# Shaping an antibody Fv against a SPOR domain-containing protein

The target, a SPOR domain-containing protein from Roseobacteraceae: MTPQKRIPLSLLGAATGLILASLATGAQAACYVEFKAKKDNPLQLFHEVVRIEGPCTQANARAQLQQRLARQGITLLKVMSVRDE

The starting antibody Fv: VH: QVQLQESGPGLVAPSQSLSITCTVSGFSLTSYDVNWVRQPPGKGLEWLGMITPDGDTYYNSALKSRLSISKDNSKSQVFLKMNSLHTDDTARYYCARDLRDVLDYWGQGTTLTVSS VL: DIVLTQSPASLSASVGETVTITCRASGNEEIDIAWYQQKQGKSPQLLVYYDEYLYDGVPSRFSGSGSGTQYSLKINSLQPDDFGSYYCQHTKKGITTFGGGTKLEIK

Co-folded model of the target and the binder:
């Protein structure tokens, strides 16, 4: 039986973004994606936040996550938010 | 097989307390939330509260002052206590397993009648 | 807390008809809706989770849809076994809310 956890959410504030913009050398923006997904047989549901590479957009998030999760037999259902930090 | 079964007193007088036990099998209370839901005769579903694997509880704000949910993981039992009963508390009481914010398995429910 | 308003409260239909039940959410936050069927004298059973996904064993003539504040459950080609009550549900931060229900009766 696969345990189902209630909430593993991780959010970062915007204040660090301003400082990093001032120090562009060595700083790299990170894109965090909150998503929901499932795995069947038996049904498991996921609600997680992960980091992705490349443009911080809904389209890139969906494409990248869909590919990553499929390798684990997990189907992406929704991209809840995309946050550039 | 996942199963939940409620058991309770059936008939209770007003102003007394309700205690209902949900006995579960086929899953661990250390892995899944369990919710309590009631349904007055001929009416809709009313959520009462829930308990997490770690023992945290959440309650319907309108009923919070009268409700207590607890559990015994080793006995696979979840407990609902409701104080200061009114005749409006007459309902069928269900427990249900929580699969990430959806209730995928329900008990058959147990009827409570509050009557003087 | 989010309030879920279902409509209609009751509905009569014949076998073979297609019906749609709606669930309207208060507020502007992103939500997910689950749908439950309750047959007369039975416990509720999960039909749809996260707006549109069918729970295991649910016939494909059921479908969920919606976004924002407006959600629907559609039942194509009603069967005798589909008559009963239907409830939408949302959970946020541990707090669960049910809609008021829709009773689907045979005409």
């Amino acid at each position: 039986m696969t345990p189902q956890k209630r909430i593993p959410l991780s959010l970062l504030g915007a204040a660090t973004g301003l400082i990093l913009a001032s120090l562009a050398t060595g700083a790299q923006a990170a894109c965090y994606v909150e998503f929901k997904a499932k795995k069947d047989n038996p049904l498991q549901l996921f609600h997680e936040v992960v980091r992705i590479e490349g443009p911080c957009t809904q389209a890139n998030a969906r494409a990248q996550l869909q590919q990553r999760l499929a390798r684990q037999g997990i189907t992406l259902l929704k991209v809840m938010s995309v946050r550039d930090e | 097989q996942v199963q939940l079964q409620e058991s309770g007193p059936g008939l209770v007088a007003p102003s007394q307390s309700l205690s209902i036990t949900c006995t579960v099998s086929g899953f661990s209370l250390t892995s899944y939330d369990v919710n309590w839901v009631r349904q007055p005769p001929g009416k809709g579903l009313e959520w009462l509260g829930m308990i997490t694997p770690d023992g945290d509880t959440y309650y319907n704000s309108a009923l919070k002052s009268r409700l207590s949910i607890s559990k015994d993981n080793s006995k696979s039992q979840v407990f609902l206590k409701m104080n200061s009963l009114h005749t409006d508390d007459t309902a069928r009481y269900y427990c249900a397993r929580d699969l990430r914010d959806v209730l995928d398995y329900w008990g058959q429910g147990t009827t409570l009648t509050v009557s003087s | 807390d989010i309030v879920l308003t279902q409509s209609p409260a009751s509905l009569s239909a014949s076998v073979g008809e297609t019906v749609t039940i709606t669930c309207r959410a208060s507020g502007n936050e992103e939500i997910d809706i689950a749908w439950y069927q309750q047959k007369q004298g039975k416990s509720p059973q999960l039909l749809v989770y996260y707006d549109e996904y069918l729970y295991d064993g649910v016939p494909s003539r059921f479908s969920g849809s919606g976004s924002g504040t407006q959600y629907s459950l559609k039942i194509n080609s009603l069967q005798p076994d589909d008559f009963g009550s239907y409830y939408c549900q949302h959970t946020k931060k541990g707090i669960t809310t049910f809609g008021g229900g829709t009773k689907l009766e045979i005409k």

Numbering is sequential along each chain. All structures and binding effects here are computed, not measured.

The site centres on target strands bearing hydrophobic L45, L77 and M80 and basic K36 and K78, with L43 in an adjoining loop. Light-chain tyrosines and heavy-chain L99 meet the leucines, and light-chain aspartates pair with the lysines. The heavy chain also reaches the target's N-terminal stretch. Each variant is compared with the parent sequence, the best design so far.

## Variant 1

What do heavy-chain Y58W in CDR-H2 and light-chain G94N in CDR-L3 do?

Prediction: Binding is about unchanged. Neither heavy-chain tyrosine nor tryptophan steadily meets the target. Light-chain N94 gains a contact with target M1 that glycine lacks, while the Fv shifts and trades contacts elsewhere. The parent stays.

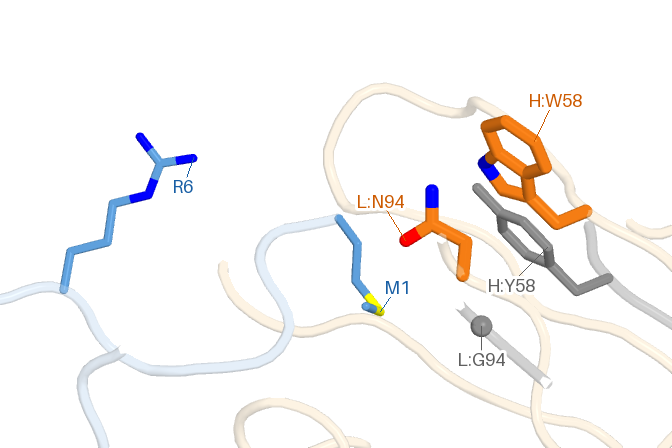
Light-chain G94N and heavy-chain Y58W with target M1 and R6, old side chains in gray, new in orange and target residues in blue. Throughout, dashed lines are the polar contacts of just the one model drawn; the text follows the consensus of the predictions, so the two can differ.

## Variant 2

How does light-chain Y49S in the framework fare alongside D56G in CDR-L2?

Prediction: Binding is much weaker, with no reliable placement of the Fv. Glycine removes a negative charge near target D40, but serine gives up the ring lying against target L43 and L45. Lost hydrophobic cover is a plausible cause, though the swaps are not separated.

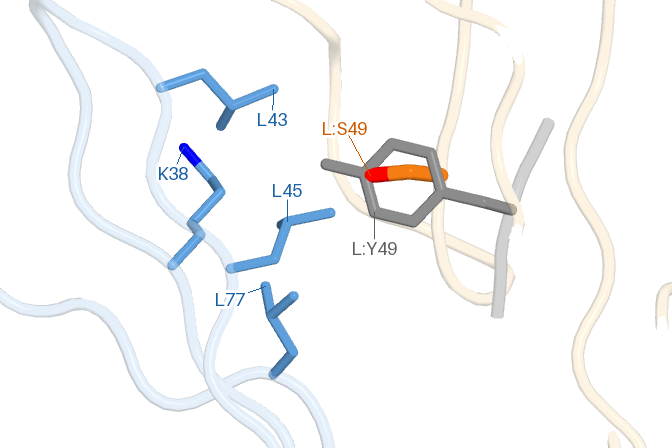
Light-chain Y49S with target K38, L43, L45 and L77.

## Variant 3

What follows from heavy-chain Y58R in CDR-H2 and L99W in CDR-H3?

Prediction: The variant scores below the parent. Heavy-chain position 58 still has no steady partner. W99 keeps leucine's contacts with target L43 and L45 and adds Q4 and Q44. The Fv moves, gaining other CDR-H3 contacts but losing light-chain Y53's hydrogen bond to the target L77 backbone. The bulkier ring may disturb the fit.

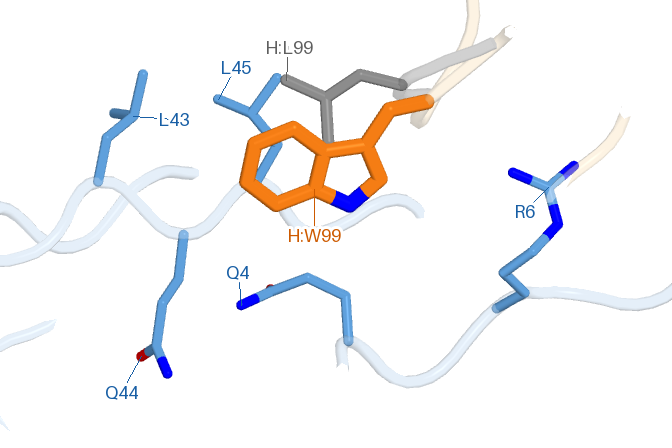
Heavy-chain L99W with target Q4, R6 and L43 to L45, the old binder laid onto the new pose.

## Variant 4

Do heavy-chain D56S in CDR-H2 and light-chain E29D in CDR-L1 matter?

Prediction: Binding holds roughly level. One swap removes a charge and the other shortens an acid, but neither position steadily touches the target before or after. The parent stays.

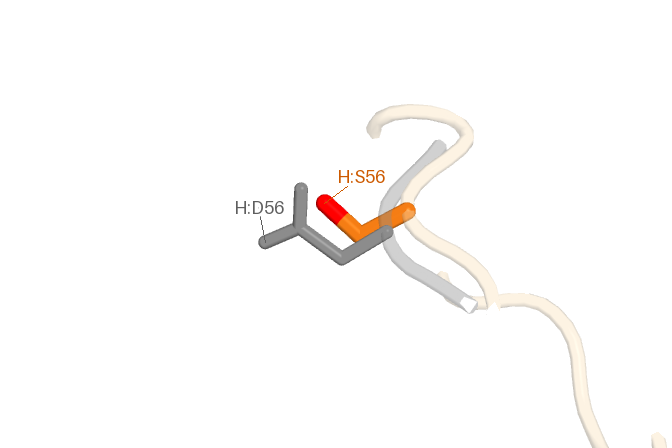
Heavy-chain D56S, with no target residue close enough to draw.

## Variant 5

What about light-chain E30P in CDR-L1 with Y49W?

Prediction: The variant scores far below the parent, and its binding geometry is uncertain. In the parent, light-chain E30 touches target M80 and Y49 covers target L43 and L45. Tryptophan may crowd those leucines, or proline may distort the loop.

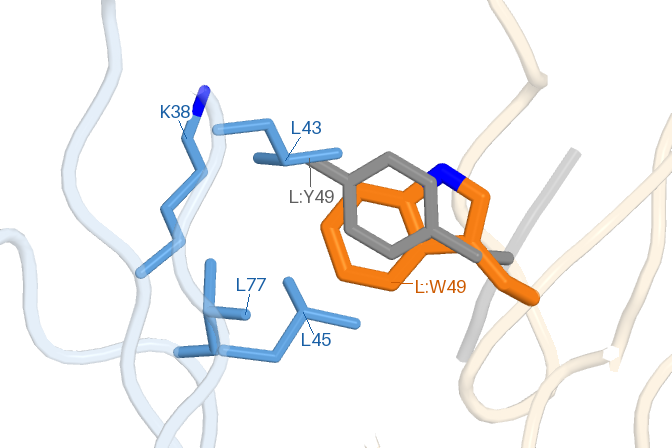
Light-chain Y49W with target K38, L43, L45 and L77.

## Variant 6

How do heavy-chain R100V in CDR-H3 and light-chain I31P in CDR-L1 fare?

Prediction: Binding is stronger, and this becomes the parent sequence. Heavy-chain R100 touches target R6 and L45 and pairs with E48; valine gives up that salt bridge and rests against target K5 and L45. Light-chain P31 grazes target K78, where isoleucine has no steady contact. The Fv resettles, and heavy-chain D101 pairs with target K36. A compact, uncharged side chain may suit this hydrophobic spot among basic residues, but neither swap is tested alone.

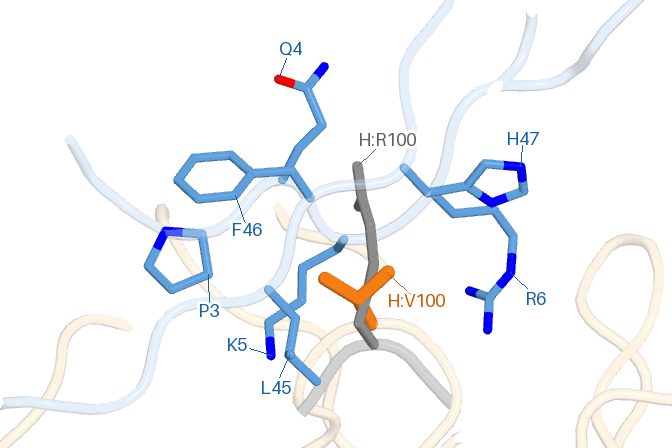
Heavy-chain R100V with target P3 to R6 and L45 to H47.

## Variant 7

What happens with heavy-chain V100D and light-chain D32K in CDR-L1?

Prediction: The pair is expected to impair binding severely, leaving no dependable model of the complex. Aspartate puts a charge where valine meets target L45. Lysine replaces the acid that bridges target K36 and K78, inviting repulsion. Either could be responsible.

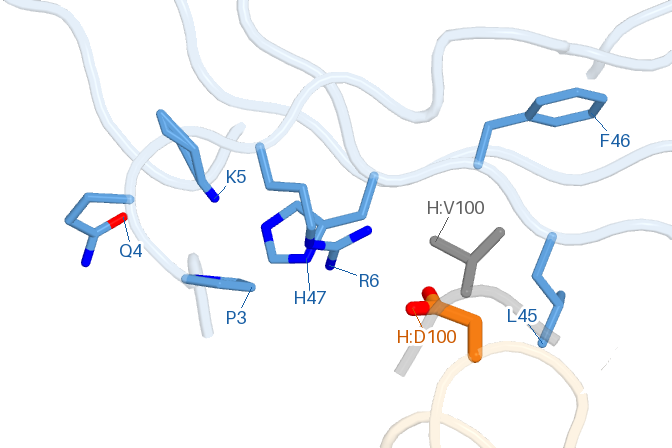
Heavy-chain V100D with target P3 to R6 and L45 to H47.

## Variant 8

Where do light-chain Y49N and CDR-L2 Y53E lead?

Prediction: Binding is far weaker, and the Fv finds no convincing position. Light-chain Y49 covers target L43 and L45, and Y53 covers target L77. Smaller polar side chains probably shield these leucines poorly.

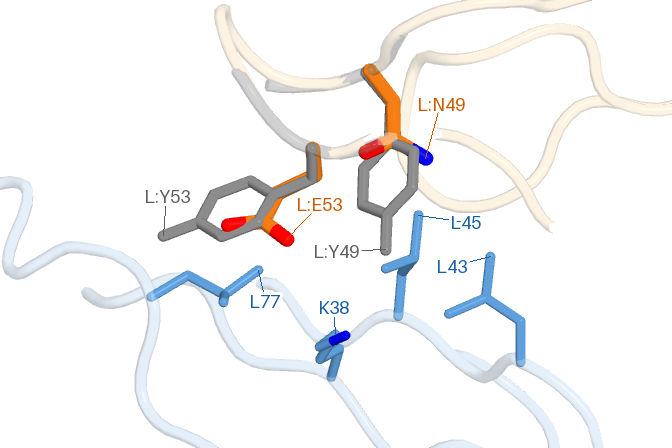
Light-chain Y49N and Y53E with target K38, L43, L45 and L77, the variant laid onto the earlier design's pose.

## Variant 9

What comes of heavy-chain P53R in CDR-H2 with light-chain G94A?

Prediction: The variant scores about even with the parent, which stays. Heavy-chain P53 brushes target K5, and arginine brushes R6 instead. Light-chain A94 loses glycine's faint touch on target R6. Such glancing contacts seem to count for little.

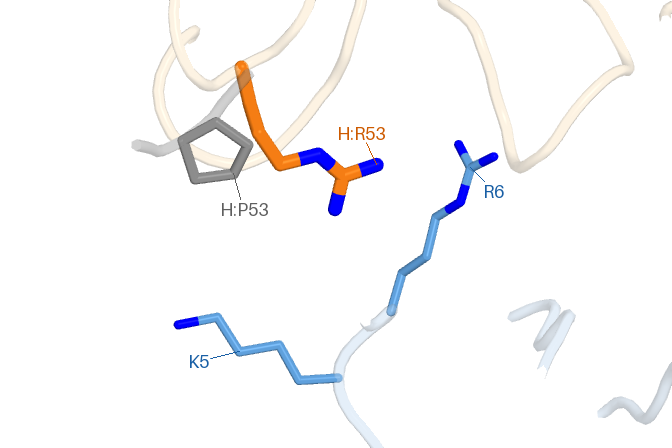
Heavy-chain P53R with target K5 and R6.

## Variant 10

How does CDR-H3 respond to heavy-chain L99Y and D101Y?

Prediction: Binding is much weaker, with no trustworthy arrangement of the partners. Heavy-chain L99 fits against target L43 and L45, while D101 pairs with target R6 and K36. Two tyrosines add bulk and remove that charge, and either change may hurt.

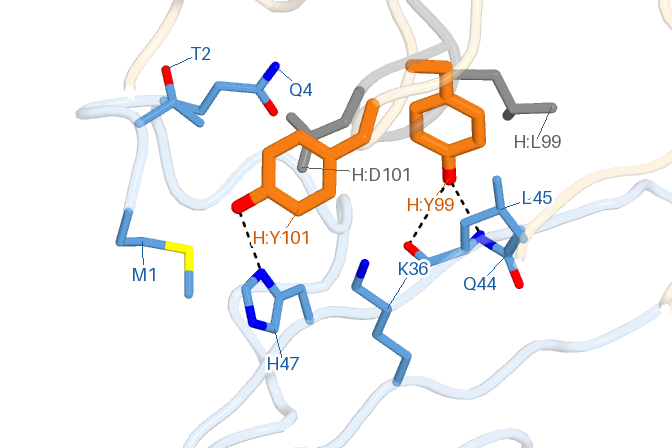
Heavy-chain D101Y and L99Y with target residues including Q4, K36, Q44 and L45.

## Variant 11

What does heavy-chain Y32P do in CDR-H1?

Prediction: Binding barely changes, so the parent stays. Tyrosine's contact with target P3 disappears, as does the salt bridge from heavy-chain D101 to target K36, while heavy-chain V102 gains target L45. Neither lost contact looks essential.

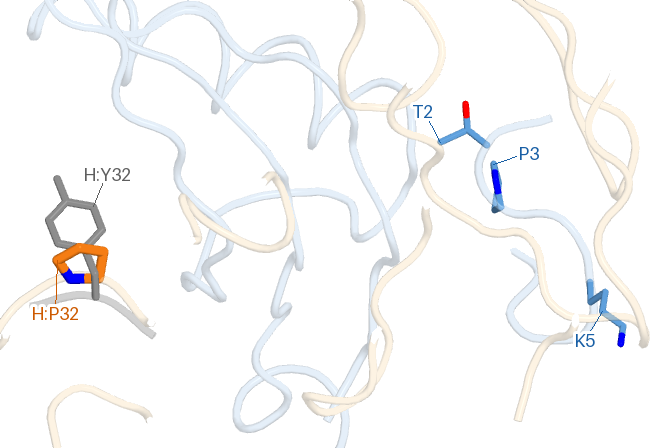
Heavy-chain Y32P with target T2, P3 and K5.

## Variant 12

What results from light-chain E29D with D51T in CDR-L2?

Prediction: The pair is expected to improve binding and is carried forward. Light-chain position 29 still has no steady contact. D51 forms a salt bridge with target K78, which threonine merely skims. The Fv shifts and loses further contacts, so the interface offers no clear explanation.

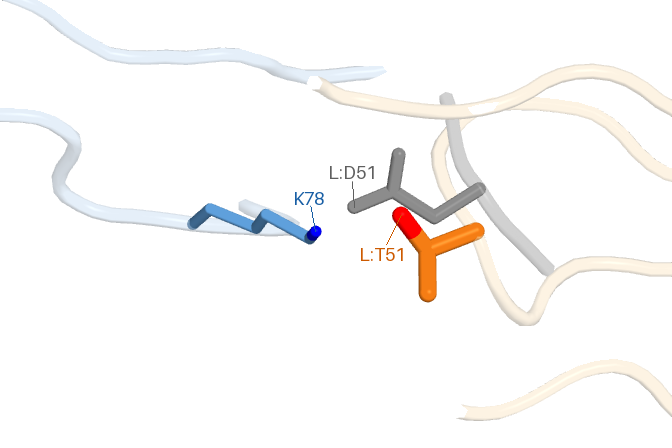
Light-chain D51T with target K78.

## Variant 13

Does heavy-chain P53V make a difference?

Prediction: Binding is much the same, and the parent stays. Neither proline nor valine now holds a target contact, although the Fv moves and light-chain D32 fits less closely against target K36.

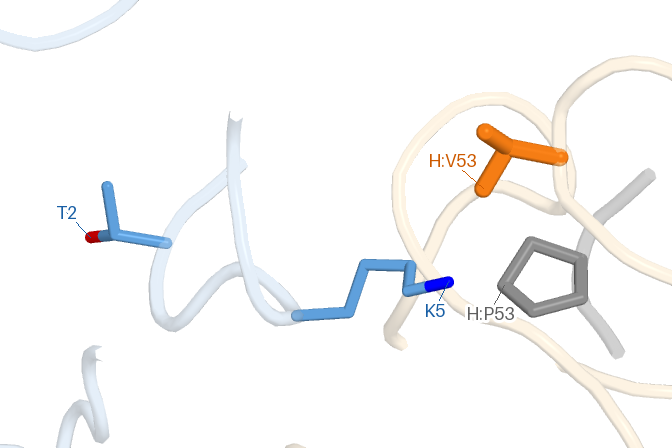
Heavy-chain P53V with target T2 and K5.

## Variant 14

What is the effect of light-chain E30I?

Prediction: The variant scores above the parent and replaces it. Neither glutamate nor isoleucine steadily touches the target in these complexes. The Fv shifts, and light-chain D32 loses some close contact with target K36. The gain belongs to this swap, but contacts do not explain it; an effect on loop shape is possible.

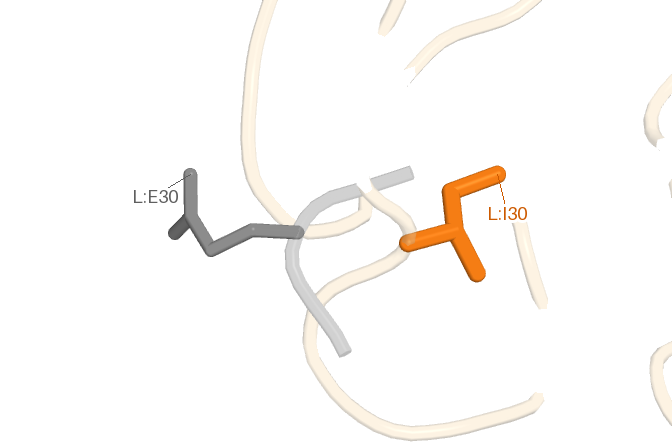
Light-chain E30I, with no target residue near enough to show.

## Variant 15

How does heavy-chain P53V combine with light-chain P31I?

Prediction: Binding stays about level, and the parent is kept. Heavy-chain position 53 remains without a partner. Restoring light-chain isoleucine loses proline's contact with target M80, which therefore appears dispensable.

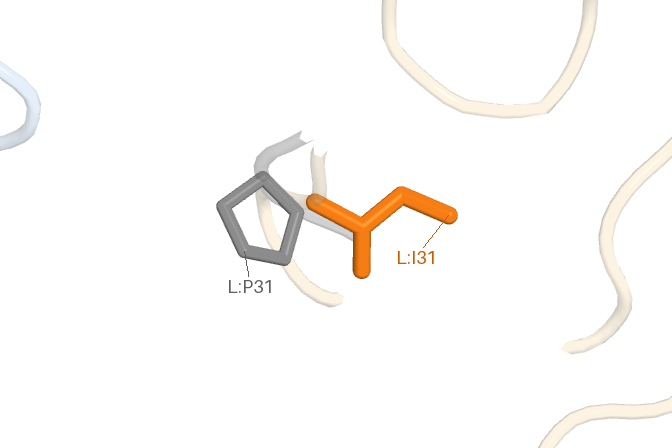
Light-chain P31I, the old binder laid onto the new pose, with no target residue in range.

## Variant 16

What does heavy-chain P53V do alone in this parent sequence?

Prediction: There is no appreciable change. Neither residue steadily meets the target, though a shift brings light-chain D32 snugly against target K78. The parent stays.

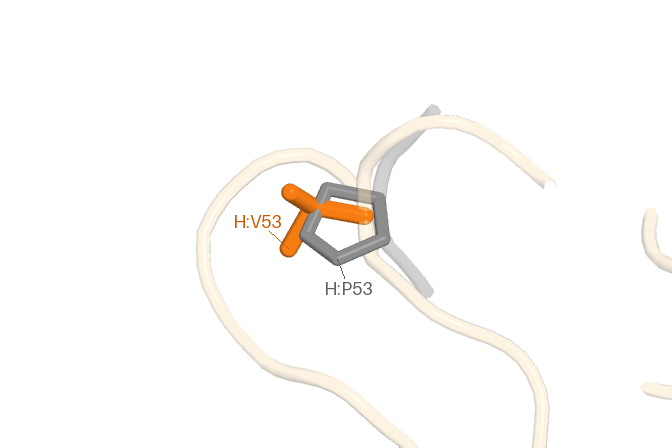
Heavy-chain P53V, the old binder laid onto the new pose, with no target residue close enough to draw.

## What this target wants

The best design is variant 14, carrying heavy-chain R100V and light-chain E29D, E30I, I31P and D51T. Its predicted binding is much stronger than the starting Fv's, and its interface is modelled with confidence.

Its sequence: VH: QVQLQESGPGLVAPSQSLSITCTVSGFSLTSYDVNWVRQPPGKGLEWLGMITPDGDTYYNSALKSRLSISKDNSKSQVFLKMNSLHTDDTARYYCARDLVDVLDYWGQGTTLTVSS VL: DIVLTQSPASLSASVGETVTITCRASGNDIPDIAWYQQKQGKSPQLLVYYTEYLYDGVPSRFSGSGSGTQYSLKINSLQPDDFGSYYCQHTKKGITTFGGGTKLEIK

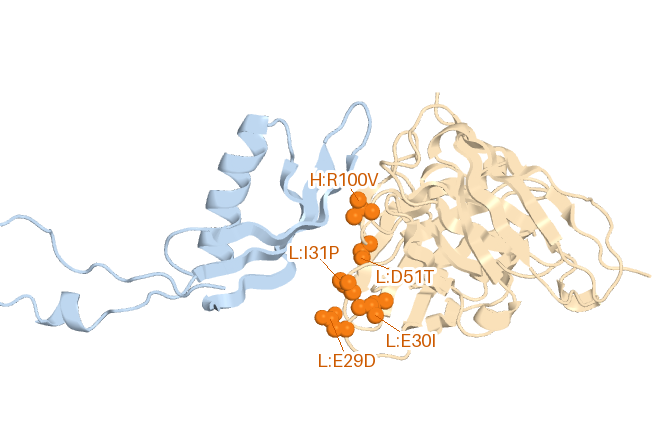
The whole final complex, target pale blue and binder pale orange, with side chains that differ from the start as orange spheres.

The predictions favor hydrophobic cover for the target's leucines. Light-chain Y49 and heavy-chain L99 meet target L43 and L45, heavy-chain V100 meets L45, and light-chain Y55 meets L43. Light-chain Y50 and Y53 lie against target L77 and hydrogen-bond to the target backbone at K78 and L77, respectively. They also favor keeping an acid at light-chain 32 to bridge target K36 and K78, and isoleucine over glutamate at light-chain 30.

The predictions argue against replacing light-chain Y49 or Y53, enlarging heavy-chain L99, putting an acid at heavy-chain 100, or reversing the charge of light-chain D32, although each warning rests on paired swaps. Contacts with the target's N-terminal stretch seem optional, and extra contacts or salt bridges alone do not ensure stronger predicted binding.